Fitting a nanobody to DegU

An arginine stands out on the helical surface of DegU, a transcriptional regulatory protein from Firmicutes bacterium ADurb.BinA052. Around it lie methionines, other nonpolar side chains and a glutamine, and together they form the site for a nanobody. All structures and outcomes here come from computer predictions of the interface, not from measurements.

The target sequence is MSRTRVIIADDRREVRSGLRAVLEEEQARFVIIEAADLRQLMSQLQHLCVDLVLLDWELGPISGRDILAMLKGVCPSTRVVALSARPEARSSALASGATAFVLKADCVEAVLTAVRSAMGSRGDDQWKEGMR

The starting nanobody is QVQLVESGGGLVQPGRSLRLSCAASGYTISDDNDAWYRQAPGKQRELVASIFDDGQTYYADSVKGRFTISRDNGKNTVYLQMNSLKPEDTAVYYCNVGFGLYWGQGTQVTVSS

Folding the sequences together gives this model.
Amino acid sequence: MSRTRVIIADDRREVRSGLRAVLEEEQARFVIIEAADLRQLMSQLQHLCVDLVLLDWELGPISGRDILAMLKGVCPSTRVVALSARPEARSSALASGATAFVLKADCVEAVLTAVRSAMGSRGDDQWKEGMR
Amino acid sequence: QVQLVESGGGLVQPGRSLRLSCAASGYTISDDNDAWYRQAPGKQRELVASIFDDGQTYYADSVKGRFTISRDNGKNTVYLQMNSLKPEDTAVYYCNVGFGLYWGQGTQVTVSS
Repeated sequence: MSRTRVIIADDRREVRSGLRAVLEEEQARFVIIEAADLRQLMSQLQHLCVDLVLLDWELGPISGRDILAMLKGVCPSTRVVALSARPEARSSALASGATAFVLKADCVEAVLTAVRSAMGSRGDDQWKEGMR
Repeated sequence: QVQLVESGGGLVQPGRSLRLSCAASGYTISDDNDAWYRQAPGKQRELVASIFDDGQTYYADSVKGRFTISRDNGKNTVYLQMNSLKPEDTAVYYCNVGFGLYWGQGTQVTVSS
């Protein structure tokens, strides 16, 4: 059973630690990589595309729209959940190609729902153990 | 002190070519991401092309096949070759290094008959 590789990209250690804890509730379904800035994020993606990026929409220093464009150019199959403290960022993030959007103030379940939705968009919502 | 000096902009007819240059001082471009952005009047600035420290490139869909980003590490200069120019390419073009860290002043490109 292969695990989903996820990058958590946010400049604040407390946010990354909280998001890591949320993902770890999924019983080791994830291999979690952290990026504290845009340089770390893009360096990781240049080495190996991941399945999912949790992207702070205000990661900077360039706009979230341009970060997403560059990311999709390097890793077209990588899915992105955009996170922001600002509700008004939702329409821009989704229009830019984010698979889902989450307010940072939302509860743990909202984050998990967005992650599951982003990973399930291709097919079955549950990951099955091997068939007999 | 980091300086980015852009050149090569101008007024050209559709179908023609321009080559933009961005000479850097105080910063080594080969160690980092270099990019060209553009901003047309009334529009948001958009990423046009990028070249990474490993030489991998990215192009916006609107310019793929027409524009080529490159760099000369010996001259510490990044280039944008723009072929088959269209009126919609009209914009101020900005050189950027360091994933948004440093920006040039911009050079005007106008494509008009």

Numbering runs sequentially along each chain, not by an antibody scheme. Each round mutates the best design so far and is compared with it.

Would phenylalanine 52 to tyrosine, tyrosine 58 to phenylalanine and phenylalanine 99 to isoleucine make the binder better? In CDR2, Phe52 lies against the target's Met42, Gln46, Met70 and Val74, and Tyr58 against its Ala69 and Gly73. In CDR3, Phe99 meets the target's Leu38, Arg39, Met42 and Met70. Probably not; it looks far worse. The model finds no reliable placement, and no single mutation can be blamed.

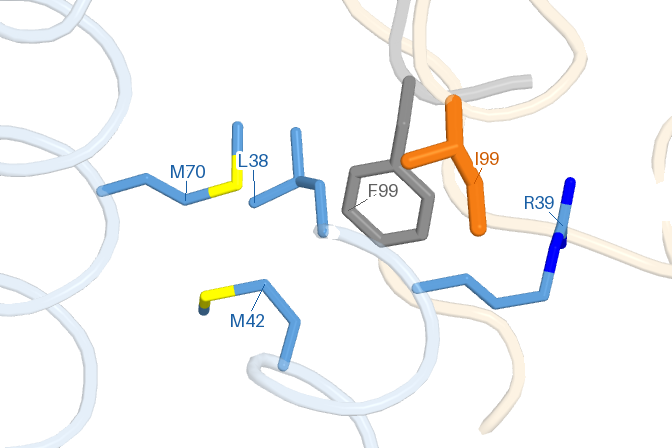
Phenylalanine 99 to isoleucine, laid onto the earlier pose near target Leu38, Arg39, Met42 and Met70, with the old side chain gray, the new orange and the target blue. Dashes in these pictures mark polar contacts in a single prediction; only those that persist from model to model count as bonds in the text.

How do aspartate 32 to glutamate and glycine 100 to phenylalanine alter the interaction? Asp32, in CDR1, forms a salt bridge with the target's Arg39, while Gly100, in CDR3, grazes its Pro61 and Ile62. The predicted interaction is greatly diminished. The binding position becomes uncertain. Glutamate keeps the charge, so its extra length or the new ring's bulk may be responsible.

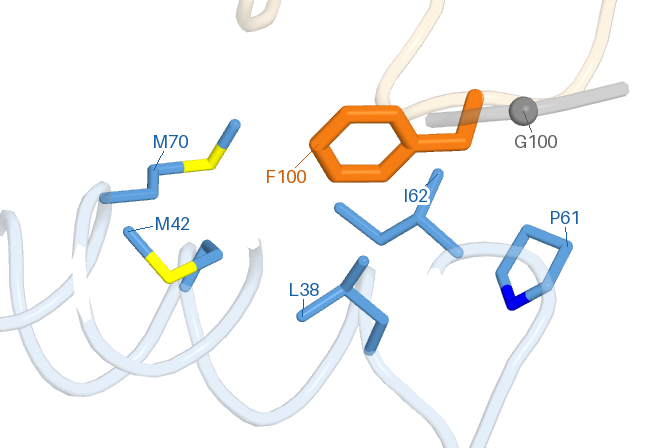
Glycine 100 to phenylalanine, near target Leu38, Met42, Pro61, Ile62 and Met70.

What does aspartate 54 to leucine do to binding strength? This CDR2 aspartate hydrogen-bonds to the target's Gln46. Predicted binding strength increases. Leu54 makes a backbone hydrogen bond to Gln46 and rests against both it and the target's His47. Covering more surface without a charge probably helps, and the mutation is kept.

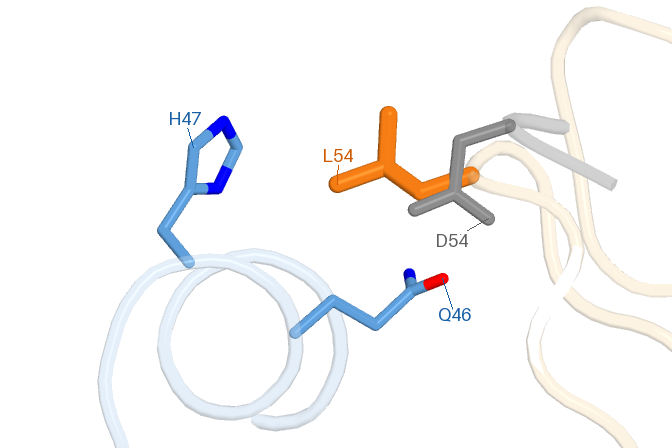
Aspartate 54 to leucine, beside target Gln46 and His47.

Would aspartate 31 to serine with phenylalanine 52 to histidine improve the binder? Asp31, in CDR1, has a backbone hydrogen bond to the target's Arg39, and Phe52 covers its Met42, Gln46, Met70 and Val74. Probably not; it looks much worse. No dependable complex emerges. Polar histidine may suit this largely greasy patch poorly, though the serine could contribute.

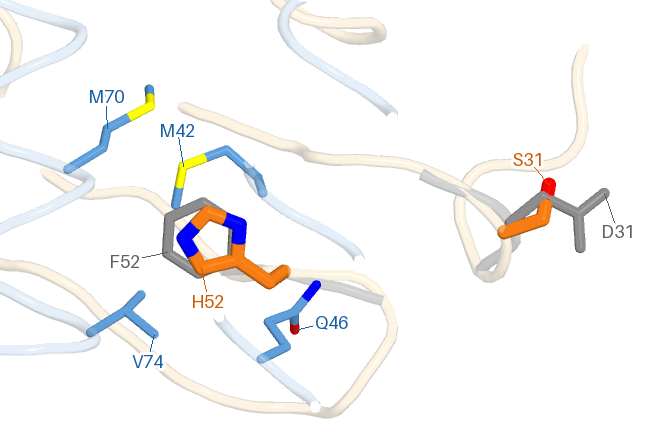
Phenylalanine 52 to histidine, with aspartate 31 to serine, laid onto the earlier pose near target Met42, Gln46, Met70 and Val74.

How do aspartate 53 to proline and tyrosine 58 to isoleucine affect the interaction? Asp53, in CDR2, hydrogen-bonds to the target's Gln46, and Tyr58 leans on its Ala69 and Gly73. The modelled interaction is enhanced. Pro53 only brushes Gln46, while Ile58 meets the target's Met70 and Gly73. The binder's Tyr37 and Leu47 backbone engage target Asp66, and its Gln56 reaches target Val74, although Leu54 loses its contacts. A stiffer loop or a snugger side chain may reseat the binder. Both mutations are carried forward.

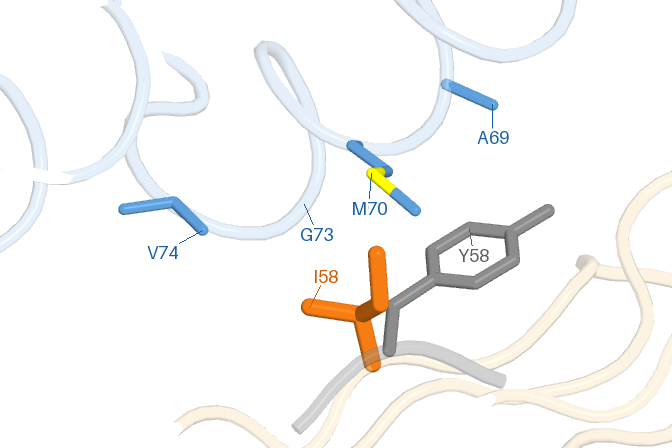
Tyrosine 58 to isoleucine, near target Ala69, Met70, Gly73 and Val74.

What impact do glycine 98 to glutamine and glycine 100 to lysine have? In CDR3, Gly98 skims the target's Arg39, and Gly100 its Pro61 and Ile62. Computed binding strength drops sharply. Gln98 reaches the target's Met70, but Lys100 finds no lasting partner, and the framework's Tyr37 and Leu47 let go of target Asp66. The added bulk may push the binder out of position.

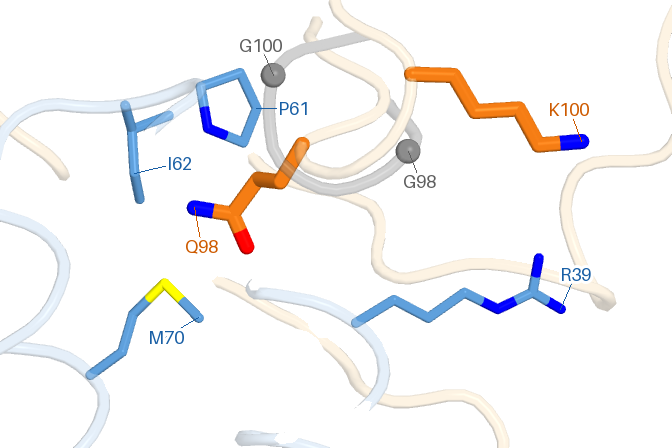
Glycine 98 to glutamine and glycine 100 to lysine, near target Arg39, Pro61, Ile62 and Met70.

Would aspartate 32 to serine and phenylalanine 52 to leucine help? Asp32 pairs with the target's Arg39, and Phe52 spans the patch from its Met42 to its Val74. Probably not; the design looks far worse. The salt bridge disappears, Leu52 misses target Met70, and the binder's Leu47 leaves target Asp66. Losing the charge pair is a plausible cause, but it is not tested alone.

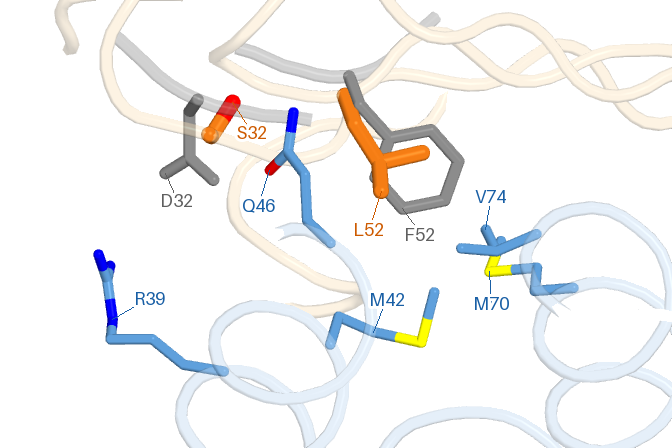
Phenylalanine 52 to leucine and aspartate 32 to serine, near target Arg39, Met42, Gln46, Met70 and Val74.

How does phenylalanine 52 to proline alter the interaction? The ring being replaced touches the target's Met42, Gln46, Met70 and Val74. The predicted interaction is much weaker. Pro52 retains only a glancing contact with Gln46, even as the binder's Gln56 gains a backbone hydrogen bond there. Proline probably leaves the nonpolar patch uncovered and may distort the loop.

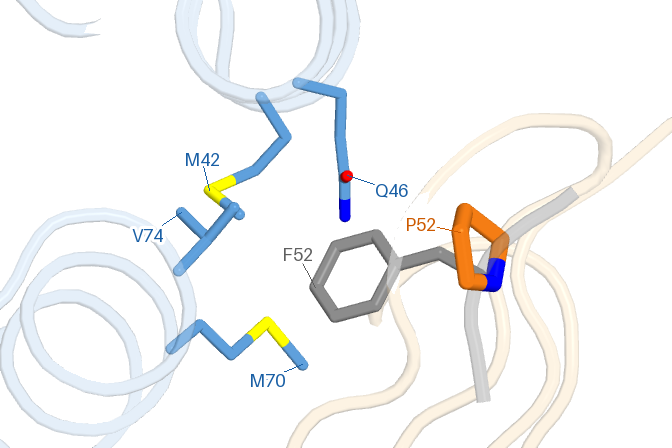
Phenylalanine 52 to proline, near target Met42, Gln46, Met70 and Val74.

What does glycine 98 to aspartate do to binding strength? Gly98 makes only faint contact with the target's Arg39. Predicted binding strength decreases. Asp98 does form a salt bridge with Arg39, so the contacts do not explain the result. The loop may depend on glycine's flexibility.

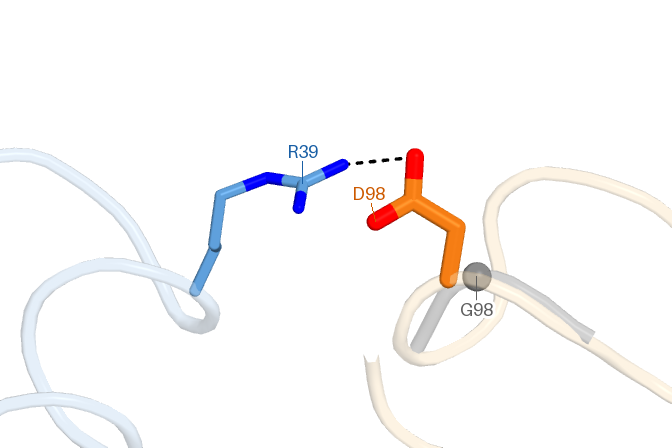
Glycine 98 to aspartate, beside target Arg39.

Would phenylalanine 52 to methionine and phenylalanine 99 to asparagine make a better binder? Both rings lie against the target's Met42 and Met70, and Phe99 also meets its Leu38 and Arg39. Probably not; it looks far worse. The model cannot settle on a position for the binder. Small, polar asparagine seems ill suited to this surface, though its effect cannot be separated from methionine's.

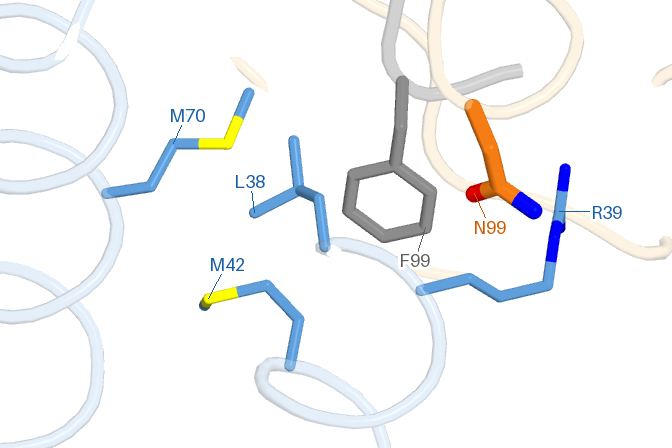
Phenylalanine 99 to asparagine, laid onto the earlier pose near target Leu38, Arg39, Met42 and Met70.

How does phenylalanine 52 to tyrosine, by itself, change the interaction? Phe52 still sits among the target's Met42, Gln46, Met70 and Val74. The computed interaction is greatly diminished. Tyr52 loses Met70 and gains no hydrogen bond. The added hydroxyl probably has neither room nor a partner here.

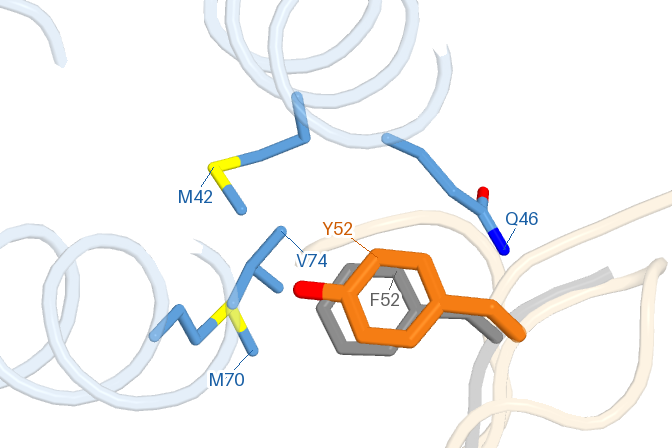
Phenylalanine 52 to tyrosine, near target Met42, Gln46, Met70 and Val74.

What is the impact of glutamine 56 to tyrosine? This CDR2 glutamine rests on the target's Val74. Modelled binding strength falls. Tyr56 keeps that contact and adds a hydrogen bond to the backbone of target Gly73, so the contacts offer no clear reason for the decline.

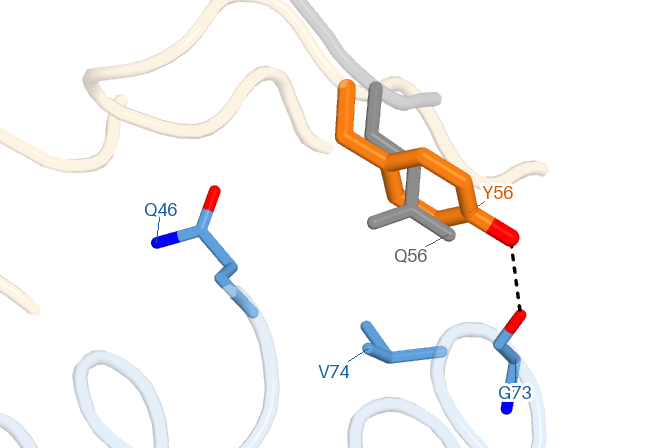
Glutamine 56 to tyrosine, near target Gln46, Gly73 and Val74.

Would serine 50 to glycine, glycine 98 to glutamine and phenylalanine 99 to leucine help? Ser50, in CDR2, grazes the target's Met70, Gly98 grazes its Arg39, and Phe99 lies against its Leu38, Arg39, Met42 and Met70. Probably not; it looks much worse. Gly50 loses touch, Gln98 stays marginal, and Leu99 keeps the ring's partners. Leucine may fill the space less well, but any of these mutations could be responsible.

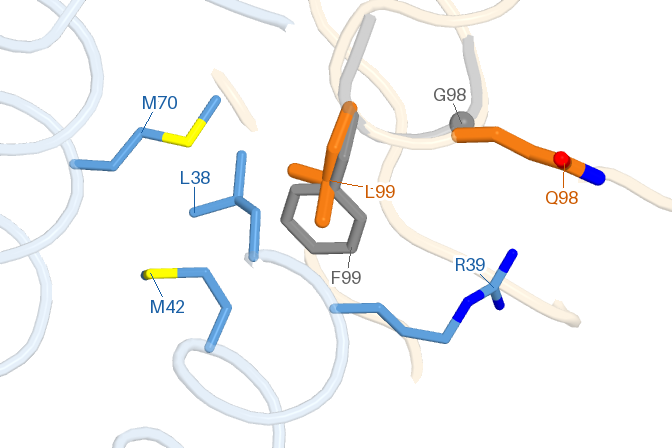
Phenylalanine 99 to leucine and glycine 98 to glutamine, near target Leu38, Arg39, Met42 and Met70.

How do phenylalanine 52 to tryptophan and phenylalanine 99 to glutamine alter the interaction? The existing rings share the target's Met42 and Met70. The predicted interaction is far poorer. No trustworthy arrangement is found. Tryptophan may be too large, glutamine too polar, or both.

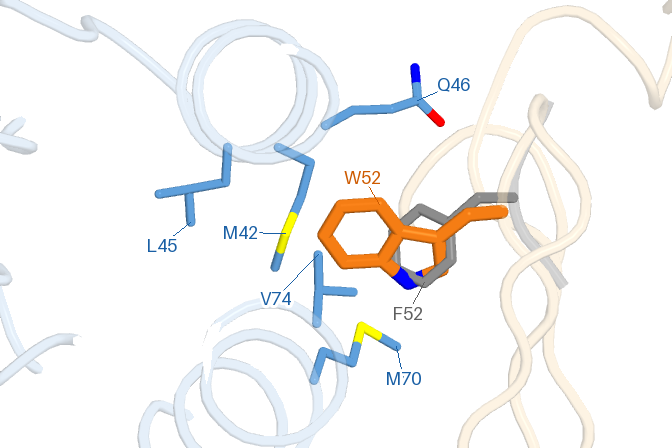
Phenylalanine 52 to tryptophan, near target Met42, Leu45, Gln46, Met70 and Val74.

What does serine 50 to aspartate do to binding strength? Ser50 just reaches the target's Met70. Expected binding strength decreases sharply. The binder no longer has a well-defined position. Burying a negative charge beside methionine is probably costly, even where the original contact is light.

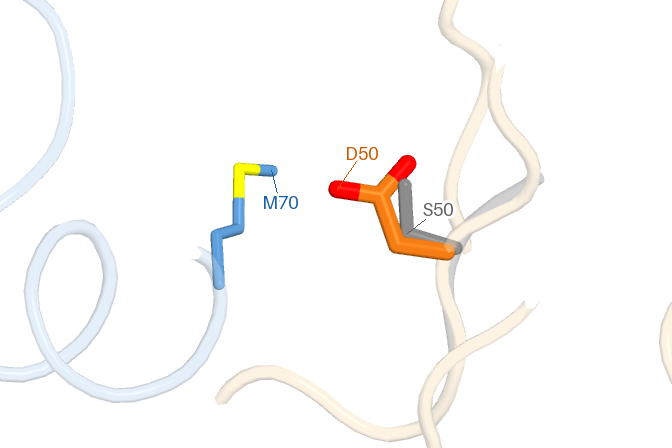
Serine 50 to aspartate, laid onto the earlier pose beside target Met70.

Would aspartate 34 to leucine, phenylalanine 52 to valine and phenylalanine 99 to tyrosine improve the binder? Asp34, in CDR1, has no consistent target contact, while the two rings cover the target's Met42, Met70 and their neighbors. Probably, yes. Leu34 still finds no partner, and Val52 touches only target Gln46 and Val74. Tyr99 keeps the old ring's contacts and adds a hydrogen bond to Gln46, which the binder's Leu54 also engages again. The smaller valine may make room for tyrosine's hydroxyl, though no mutation can take sole credit. All three are kept.

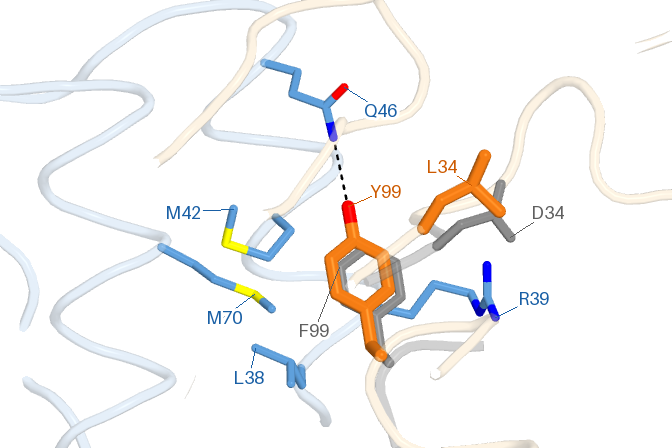
Phenylalanine 99 to tyrosine, with aspartate 34 to leucine, near target Leu38, Arg39, Met42, Gln46 and Met70.

How do isoleucine 58 to valine and tyrosine 99 to phenylalanine affect the interaction? Ile58 now touches the target's Met70, Gly73 and Val74, and Tyr99 hydrogen-bonds to its Gln46. The modelled interaction is diminished. Val58 falls short of Val74, and Phe99 keeps the ring contacts but loses the hydrogen bond. Either loss could account for the decline.

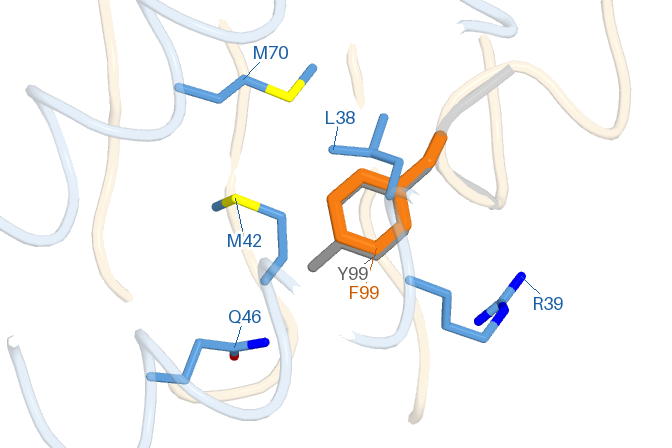
Tyrosine 99 to phenylalanine, near target Leu38, Arg39, Met42, Gln46 and Met70.

What impact do leucine 54 to asparagine, isoleucine 58 to tyrosine and glycine 98 to aspartate have? Leu54 holds the target's Gln46, Ile58 meets its Met70, Gly73 and Val74, and Gly98 skims its Arg39. Predicted binding strength drops steeply. The placement becomes unreliable. Asp98 is already unfavorable alone, and the other mutations may add to the cost.

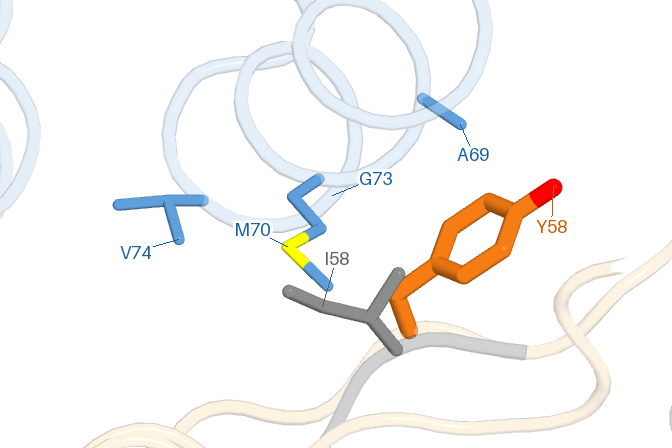
Isoleucine 58 to tyrosine, near target Ala69, Met70, Gly73 and Val74.

The best design overall carries Leu34, Val52, Pro53, Leu54, Ile58 and Tyr99. It is predicted to bind far better than the starting nanobody, with a confidently modelled interface.

Its sequence is QVQLVESGGGLVQPGRSLRLSCAASGYTISDDNLAWYRQAPGKQRELVASIVPLGQTIYADSVKGRFTISRDNGKNTVYLQMNSLKPEDTAVYYCNVGYGLYWGQGTQVTVSS

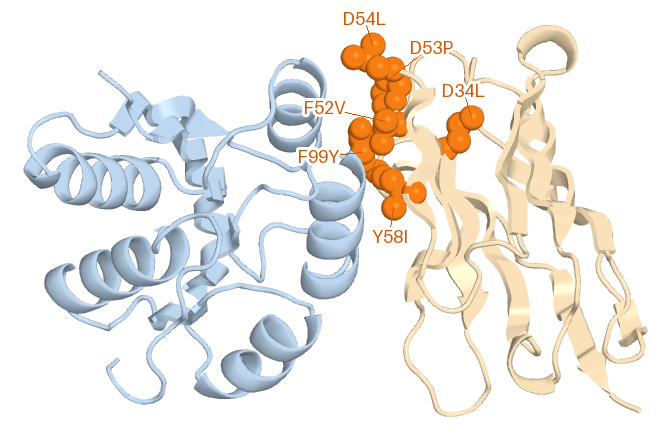
The final complex, with the target pale blue, the binder pale orange and the mutated side chains as orange spheres.

For this target, the predictions favor an aromatic ring at binder position 99 against the target's Leu38, Arg39, Met42 and Met70, with tyrosine also able to bond to Gln46. Position 52 favors a nonpolar side chain that appears to depend on its neighbors: phenylalanine alongside Phe99, or valine alongside Tyr99 and Leu34. The favored binder also has Pro53 and Leu54 by target Gln46, and Ile58 over target Met70, Gly73 and Val74. It retains Asp32 opposite target Arg39, and framework Tyr37 and Leu47 against target Asp66.

The predictions argue against aspartate at binder positions 50 and 98, tyrosine or proline at 52, and tyrosine at 56. With less certainty, they discourage enlarging Gly100 or replacing the ring at 99. An extra salt bridge or hydrogen bond does not by itself promise stronger predicted binding.